# Side-chain replacements in a minibinder against a bdelloid phosphatase

An isoleucine in a loop of the target, a protein-tyrosine-phosphatase from Bdelloidea, forms a hydrophobic knob in a site bordered by arginines and lysines. A 64-residue minibinder is modelled with its β-sheet across this knob. All structures, and the effect of every sequence change, are inferred from computational prediction rather than measured.

Target sequence: MASRPLKFDCSELIKDFLYLGSAPTSKNINGLKTLNITHIVNLAGKCHFPSDFIYGEFHIPDRSESTEKFDEHLEPLLKFIDEARTTPGHNSRVLVHCQGGISRTPTIAIIYLMHSLHMTLNDAFQLVQEKRPNMRPNTDHLKKLLKVEQSMFGKNSISEEALQTFLVNKTRKT

Starting binder: SNKKDYKPPFLEKGDNSLFVAIFPEGVVLFQVAVGNNYYEEYVPVNSKEELKKEYLKYLKEAFG

A model of the two together, with the target as the first chain:
């Protein structure tokens, strides 16, 4: 009988503030309470505990036809996270999640780092990958990240090919 | 969804769930939740027959 390492699927991206997860993360109220989560950014799924957490509902489809929805939600989504960060006492803790937590969730996390912490895409991508090694933004989301960086900073710090190389090297299994 | 030849990538029943992602290099990610217990496994898959076999295995682990 092989035992699997059982875990709470939750990655701390910004110490004491920003956490990344999946749909199982969003349903685990004991895990969320233990981490003192206060705010939930729901990118896909149900609002499971509306009496316990402050929800930002920003449902983003996973494919390229979602560009309009992505763009429509992006500014309000980033504002929601920033307002939680500036809450008096600085005790807010934010979970960002989608279904699998591997594409939409890390994509939003990378954009937040670029937008609010002024990191380049190259640096933000590698930080999120370090904190959440299972991330695998799909090709549409990689292209979105490049467009967002170009719009914010007037240039790209890294190519799509280099981003794909980072992903393949980290997630490959025999 | 646009992936009509496969089961939905996310199935949920009560506190249990299964998420599946298929990568171009022939590796499949299975994320299983049984109540508060979560695990993920990367499984190399070389054919549709292997994919169906592995999917049914993880479906049973998630939902009995």
């Amino acid at each position: 009988m092989a035992s699997r390492p059982l875990k709470f699927d939750c990655s701390e991206l910004i110490k004491d503030f920003l956490y990344l997860g999946s749909a199982p993360t969003s349903k685990n109220i004991n895990g969320l309470k233990t981490l003192n989560i206060t705010h939930i950014v729901n990118l896909a799924g149900k609002c499971h505990f509306p009496s316990d957490f402050i929800y930002g509902e920003f449902h983003i489809p996973d494919r390229s036809e979602s560009t309009e929805k992505f763009d429509e939600h992006l500014e309000p989504l980033l504002k929601f996270i920033d307002e939680a960060r500036t809450t008096p006492g600085h005790n807010s803790r934010v979970l960002v999640h989608c279904q699998g937590g591997i594409s939409r969730t890390p994509t939003i996390a990378i954009i937040y780092l670029m937008h609010s912490l002024h990191m380049t895409l190259n640096d933000a991508f590698q930080l999120v990958q370090e904190k959440r090694p299972n991330m695998r933004p799909n090709t549409d989301h990689l292209k979105k990240l490049l467009k967002v960086e170009q719009s914010m900073f007037g240039k790209n710090s890294i190519s799509e090919e280099a981003l794909q190389t980072f992903l393949v090297n980290k997630t490959r299994k025999t | 969804s646009n992936k009509k030849d496969y089961k939905p990538p996310f199935l949920e029943k009560g506190d249990n769930s299964l998420f599946v992602a298929i990568f171009p290099e022939g590796v499949v990610l299975f994320q299983v939740a049984v109540g508060n217990n979560y695990y993920e496994e990367y499984v190399p898959v070389n054919s549709k027959e292997e994919l169906k076999k592995e999917y049914l295995k993880y479906l049973k682990e998630a939902f009995g």

Binder Phe19, Phe23 and Leu29 surround the knob, target Ile102. Binder strand 4 makes a backbone hydrogen bond with target Lys7, and binder glutamates pair with target Arg4, Lys27 and Arg136. Each design is made from the best design so far, and its replacements carry forward only if it improves on that design.

## The polar rim and the Ile102 loop

Design 1 combines N36Q and E40S. Binder Asn36 rests against target Asn28, and Glu40 hydrogen-bonds to target Asn134. What the pair does, in the prediction, is sharply reduce binding. No reliable bound arrangement emerges. Serine may be too short to reach Asn134, though neither replacement is tested alone.

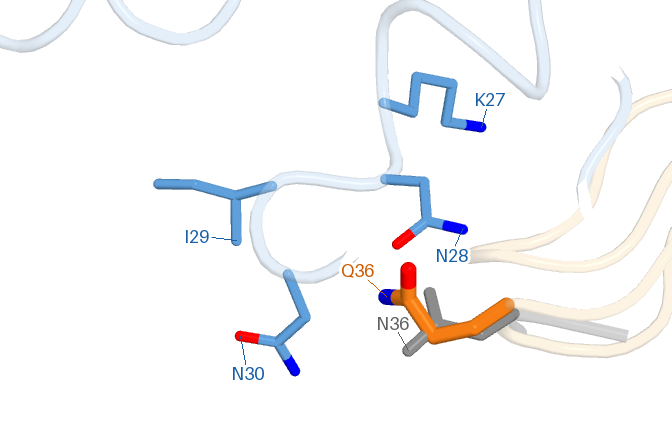
N36Q near target Lys27, Asn28 and Asn30, with the old side chain gray, the new one orange and target residues blue. Dashes in these pictures mark polar contacts in a single prediction; the text counts only contacts that most of the models share.

Design 2 carries E12F, F19L and E61L. Binder Glu12 and Glu61 form salt bridges with target Lys27 and Arg4, respectively, while Phe19 covers target Gln99, Gly100 and Ile102. Predicted binding after these replacements is much weaker. The binder's placement becomes uncertain, plausibly because hydrophobic side chains cannot sustain the charge pairs.

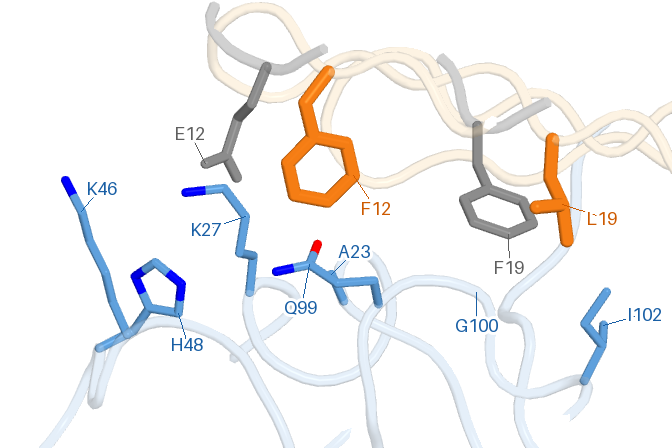
F19L and E12F with target Lys27, Gln99, Gly100 and Ile102.

Design 3 introduces E12R, F23L and N37D. Binder Glu12 pairs with target Lys27, Phe23 lies against target Ile102 and Arg136, and Asn37 meets target Leu6. The computed verdict on binding is a large loss. There is no dependable complex to inspect, but an arginine facing Lys27 could turn attraction into repulsion.

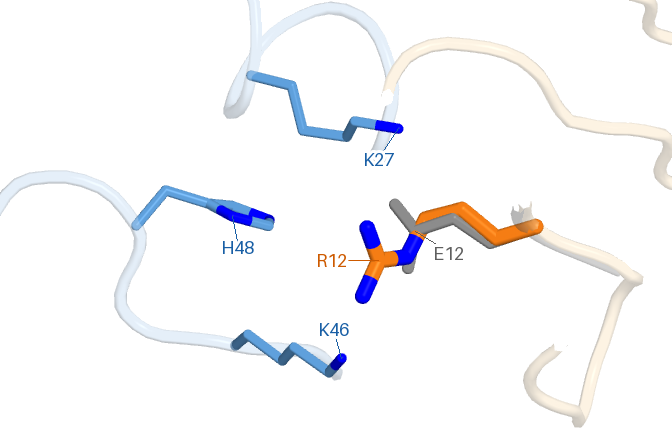
E12R laid onto the earlier design's pose, beside target Lys27, Lys46 and His48.

Design 4 makes E25T and Y58D. Binder Glu25 forms a salt bridge with target Arg136, and Tyr58, in the helix, grazes target Arg4. For this pair, modelled binding is far lower. The binder finds no clear position. Threonine forfeits the charge pair, and aspartate might also destabilize the helix.

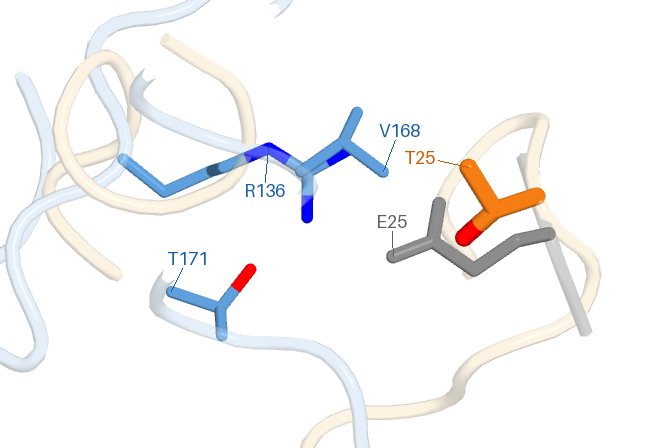
E25T laid onto the earlier design's pose, near target Arg136, Val168 and Thr171.

Design 5 pairs Q31I with E61W. Binder Gln31 hydrogen-bonds to the backbone of target Gly100, and Glu61 pairs with target Arg4. These replacements greatly weaken predicted affinity. The interface is unresolved, perhaps because neither new side chain can reproduce the polar interaction it displaces.

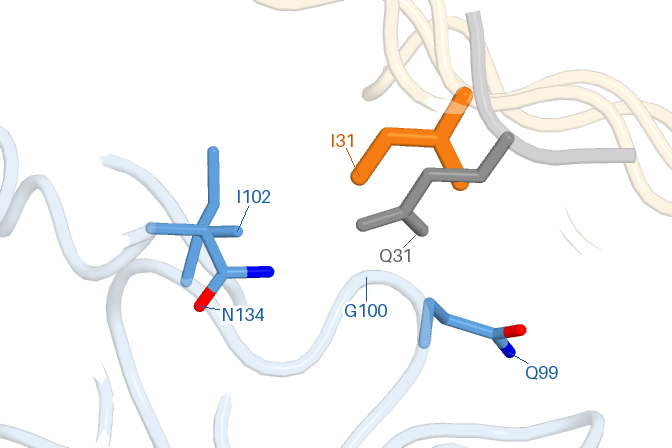
Q31I with target Gln99, Gly100, Ile102 and Asn134.

Design 6 contains F19L and Y42N. Binder Phe19 spans target Gln99, Gly100 and Ile102, whereas Tyr42 only brushes target Asn134 and Thr171. Their effect is to leave predicted binding about as it was, and neither is kept. Leu19 holds only Gln99, Asn42 skims target Thr171 and Thr174, and binder Val27 gains contact with Thr171. Leucine seems tolerable here, which points to the glutamate replacements as the likelier problem in design 2.

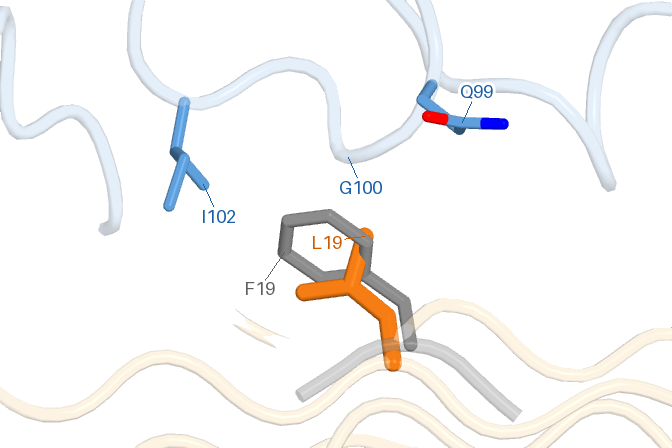
F19L beside target Gln99, Gly100 and Ile102.

## The edge and face of the sheet

Design 7 brings N37D and Y38F to strand 4. Binder Asn37 touches target Leu6. Tyr38 lies against target Lys7, Asp9 and Pro24, hydrogen-bonding to Asp9 and, backbone to backbone, to Lys7. Binding after these replacements is predicted to be stronger, and both carry forward.

The contacts persist except for the hydrogen bond to Asp9, so the tyrosine hydroxyl appears dispensable. Binder Asp37 may complement the target's basic N-terminal segment, but the two contributions cannot be separated.

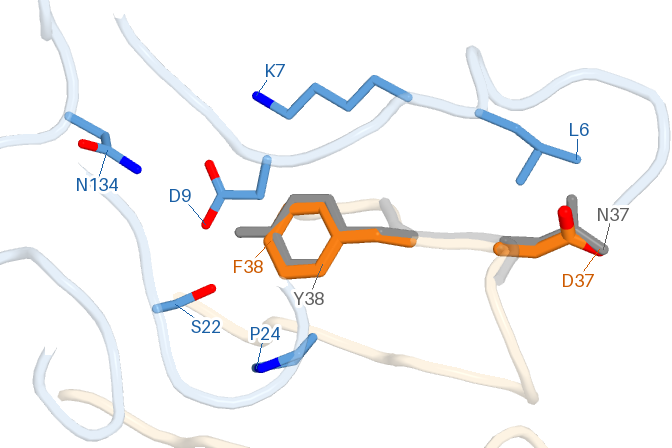
Y38F and N37D with target Leu6, Lys7, Asp9 and Pro24.

Design 8 tests F23W and A33R. Binder Phe23 contacts target Ile102 and Arg136, and Ala33 sits against target Pro24. The predicted result is a heavy loss of binding. No credible docking remains, and either larger side chain could crowd the sheet away from the target.

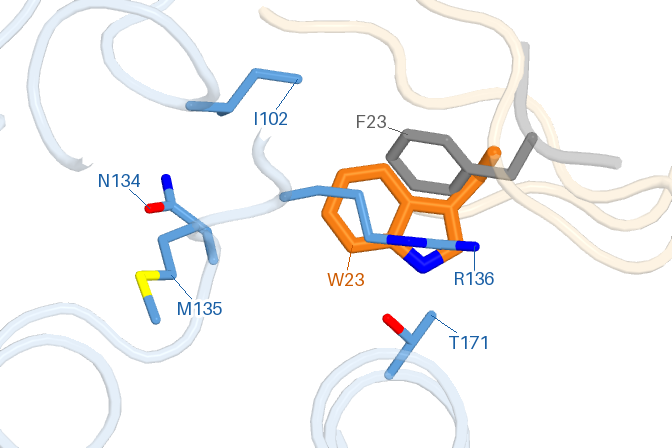
F23W laid onto the earlier design's pose, among target Ile102, Arg136 and Thr171.

Design 9 combines N2D and L29F. Binder Asn2 has no lasting target contact, while Leu29 leans on target Ile102. For this design, expected binding is much lower. Asp2 stays free and Phe29 still meets Ile102. Binder Tyr42 gains contacts with target Asn134 and Arg136, but Asn36 leaves target Asn28 and Glu40 approaches the like-charged target Asp9. The larger ring may disturb the neighboring fit.

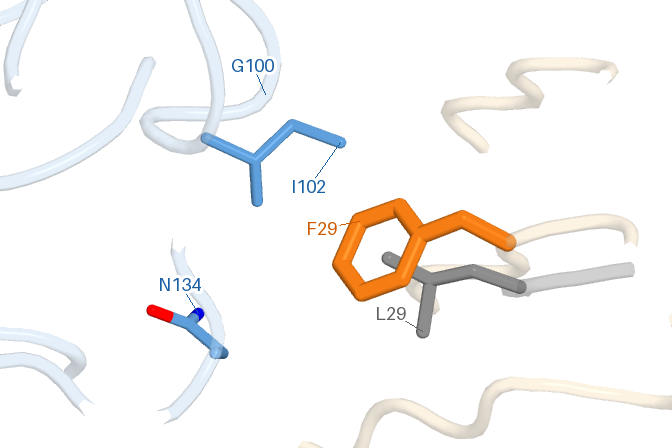
L29F with target Gly100, Ile102 and Asn134.

Design 10 introduces K7P and V27I. The binder's Lys7 lies near the similarly charged target Arg63, and Val27 has no consistent partner. The pair improves predicted affinity and is retained. Pro7 makes no persistent target contact, while binder Ile27 and Phe23 reach target Thr171 and Tyr42 meets target Thr174. Added packing, relief of repulsion, or both could account for the gain.

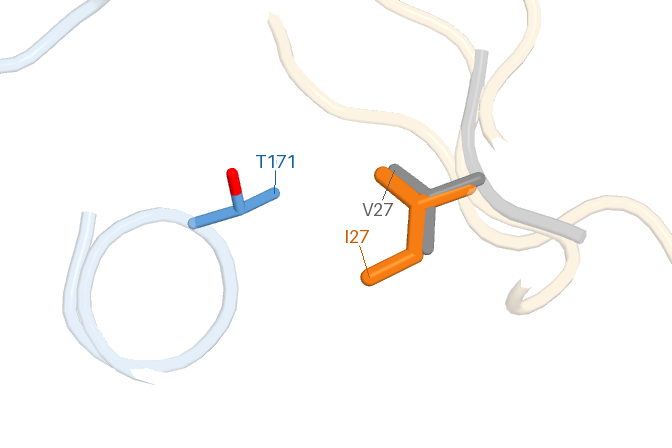
V27I beside target Thr171.

## Around target Lys27, Arg4 and Arg136

Design 11 carries E12D, F19V and A33F. Binder Glu12 pairs with target Lys27, Phe19 covers the Ile102 loop, and Ala33 touches target Pro24. Modelled binding after these replacements is weaker.

The binder shifts. Asp12 loses the salt bridge, Val19 keeps target Gly100 and Ile102 but not Gln99, and Phe33 contacts target Asp9 and Pro24. Binder Ala21 and Ile22 now engage target Arg136, while Phe23 trades Ile102 for target Leu167. These gains apparently fail to offset the losses, which include the links from binder Gly14 to Lys27 and Glu25 to Arg136.

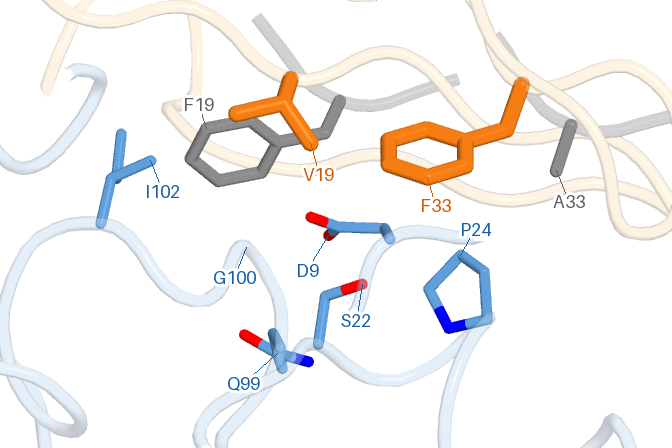
F19V and A33F with target Asp9, Pro24, Gly100 and Ile102.

Design 12 makes N16L, F19D and E40D. Binder Asn16 grazes target Lys27, Phe19 lies on the Ile102 loop, and Glu40 by now pairs with target Lys7 as well as bonding to Asn134. The computed outcome is a major loss of binding. The complex is poorly defined. A charge beside Ile102 is probably costly, and Asp40 may fall short of its partners.

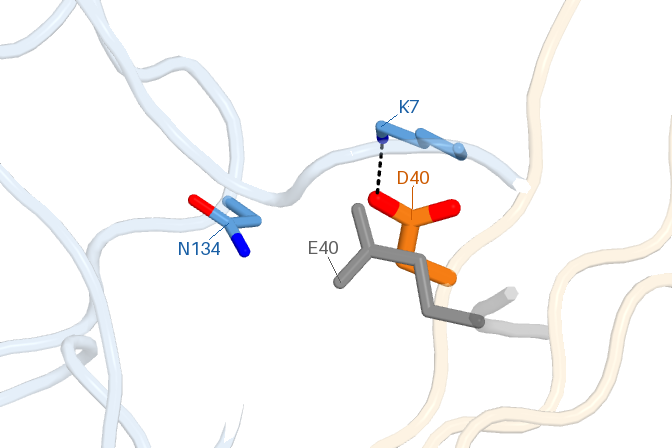
E40D with target Lys7 and Asn134.

Design 13 pairs G14W with E41Q. The backbone of binder Gly14 hydrogen-bonds to target Lys27, and Glu41 forms a salt bridge with target Arg4. For these replacements, predicted binding is far lower. New contacts cannot be assigned reliably. Tryptophan may distort the glycine loop, while glutamine lacks the charge that attracts Arg4.

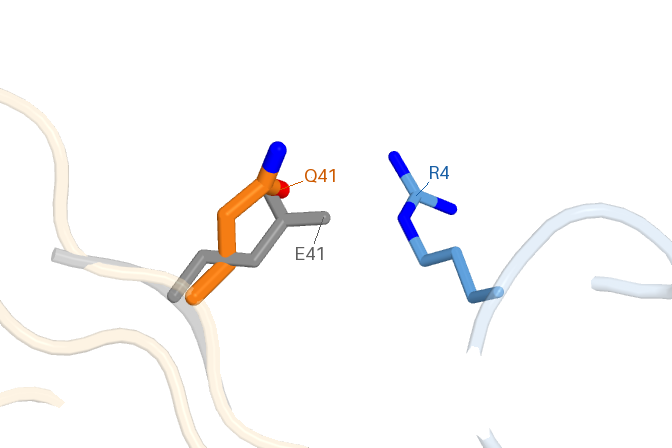
E41Q laid onto the earlier design's pose, next to target Arg4.

Design 14 contains E25R and V34K. Binder Glu25 pairs with target Arg136, and Val34 has no regular target contact. The combination severely weakens expected affinity. No settled binding mode appears. Repulsion from Arg136 is plausible, and together with design 4 this suggests a preference for an acid at position 25.

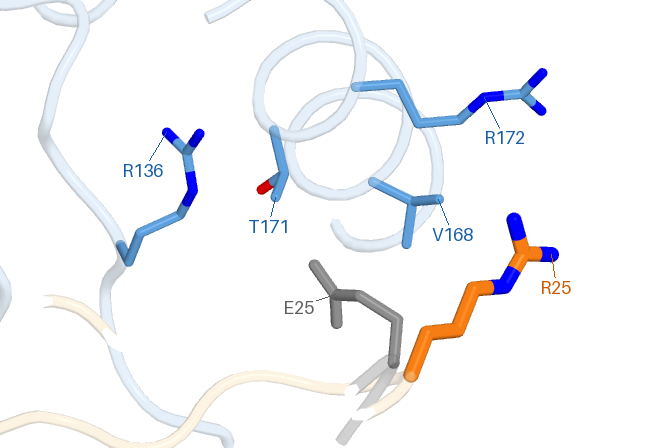
E25R near target Arg136, Val168 and Arg172.

Design 15 alters strand 4 with F38Y, E40T and E41Y. Binder Phe38 contacts target Lys7, Asp9 and Pro24, Glu40 engages target Lys7 and Asn134, and Glu41 pairs with target Arg4. What these replacements do is cut predicted binding steeply. The binder cannot be placed with confidence. Because the starting design accommodates Tyr38, the missing glutamates are the likelier cause.

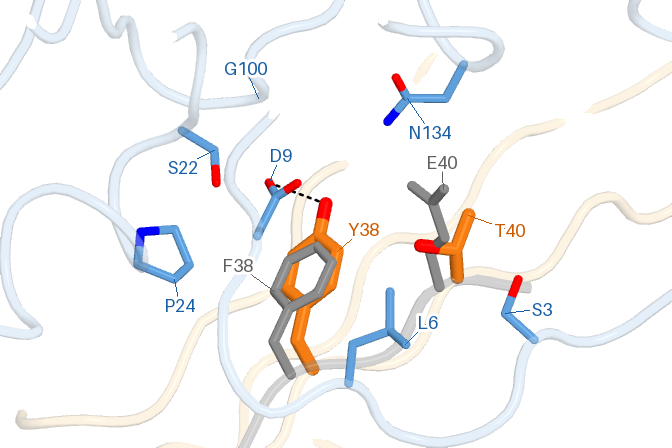
F38Y and E40T with target Asp9, Pro24 and Asn134.

## The binder's N-terminal segment and sheet

Design 16 introduces K4Y, P8T and P9L at binder positions with no sustained target contact. Predicted binding after these replacements is stronger, and all are kept.

Binder Tyr4 hydrogen-bonds to target Glu161 and lies along Glu161, Gln164 and Val168. Thr8 brushes target Asp62, and Leu9 stays unengaged. Binder Asp5 now hydrogen-bonds to target Thr139, while Tyr6 meets target Ile102 and bonds to the Arg136 backbone. Removing the prolines may let the segment settle onto the target, with tyrosine suiting a partly polar helix surface, but no single replacement can be credited.

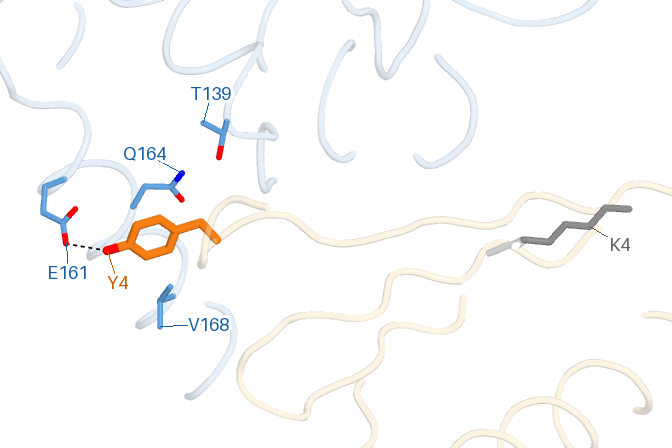
K4Y with the old binder laid onto the new pose, near target Thr139, Glu161, Gln164 and Val168.

Design 17 combines A21H and F38L. Binder Ala21 lightly contacts target Ile102, and Phe38 rests on target Lys7, Asp9 and Pro24. The modelled verdict on binding is a large loss. His21 finds no stable partner. Leu38 keeps the backbone bond to Lys7 but packs only against Asp9, and binder Tyr4 and Tyr6 lose some of their packing. Leucine may fill the site less well than a ring, although histidine could also disturb the fit.

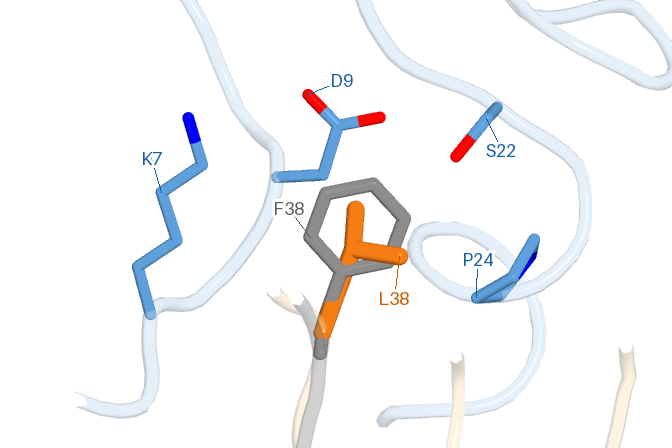
F38L with target Lys7, Asp9, Ser22 and Pro24.

## The whole interface

Design 16 is the best overall, carrying K4Y, K7P, P8T, P9L, V27I, N37D and Y38F. Its interface is confidently modelled, and its predicted binding is far stronger than that of the starting binder.

Final binder: SNKYDYPTLFLEKGDNSLFVAIFPEGIVLFQVAVGNDFYEEYVPVNSKEELKKEYLKYLKEAFG

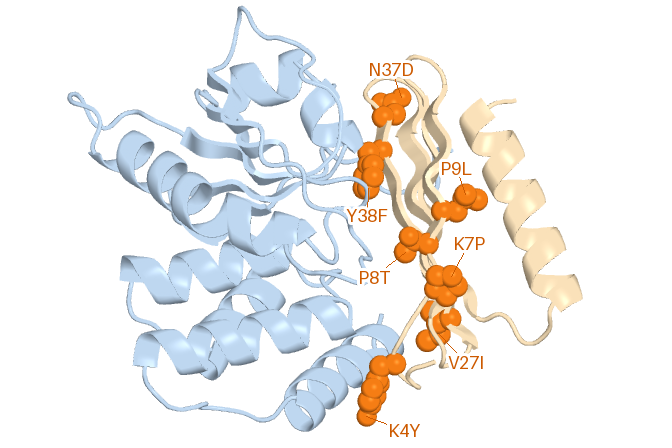
The final complex, with the target pale blue, the binder pale orange and side chains that differ from the start as orange spheres.

The predictions favor a hydrophobic cradle for target Ile102, built from binder Phe23, Leu29 and phenylalanine or leucine at position 19, with Gln31 bonding to the target backbone nearby. They also favor Phe38, accompanied by Asp37, and a small Ala33 against target Pro24. Binder Tyr4 and Ile27 extend the interface to the target's C-terminal helix, while Tyr6 joins the cradle. Around the rim, the preferred partners are glutamates: binder Glu12 for target Lys27, Glu25 for Arg136, Glu40 for Lys7 and Asn134, and Glu41 and Glu61 for Arg4.

Because replacements come in groups, each positional preference remains an inference. Taken together, the predictions argue against shortening, neutralizing or reversing the rim acids, placing charge against target Ile102, removing the ring at binder position 38, or adding bulk at binder positions 14, 21, 23, 29 and 33.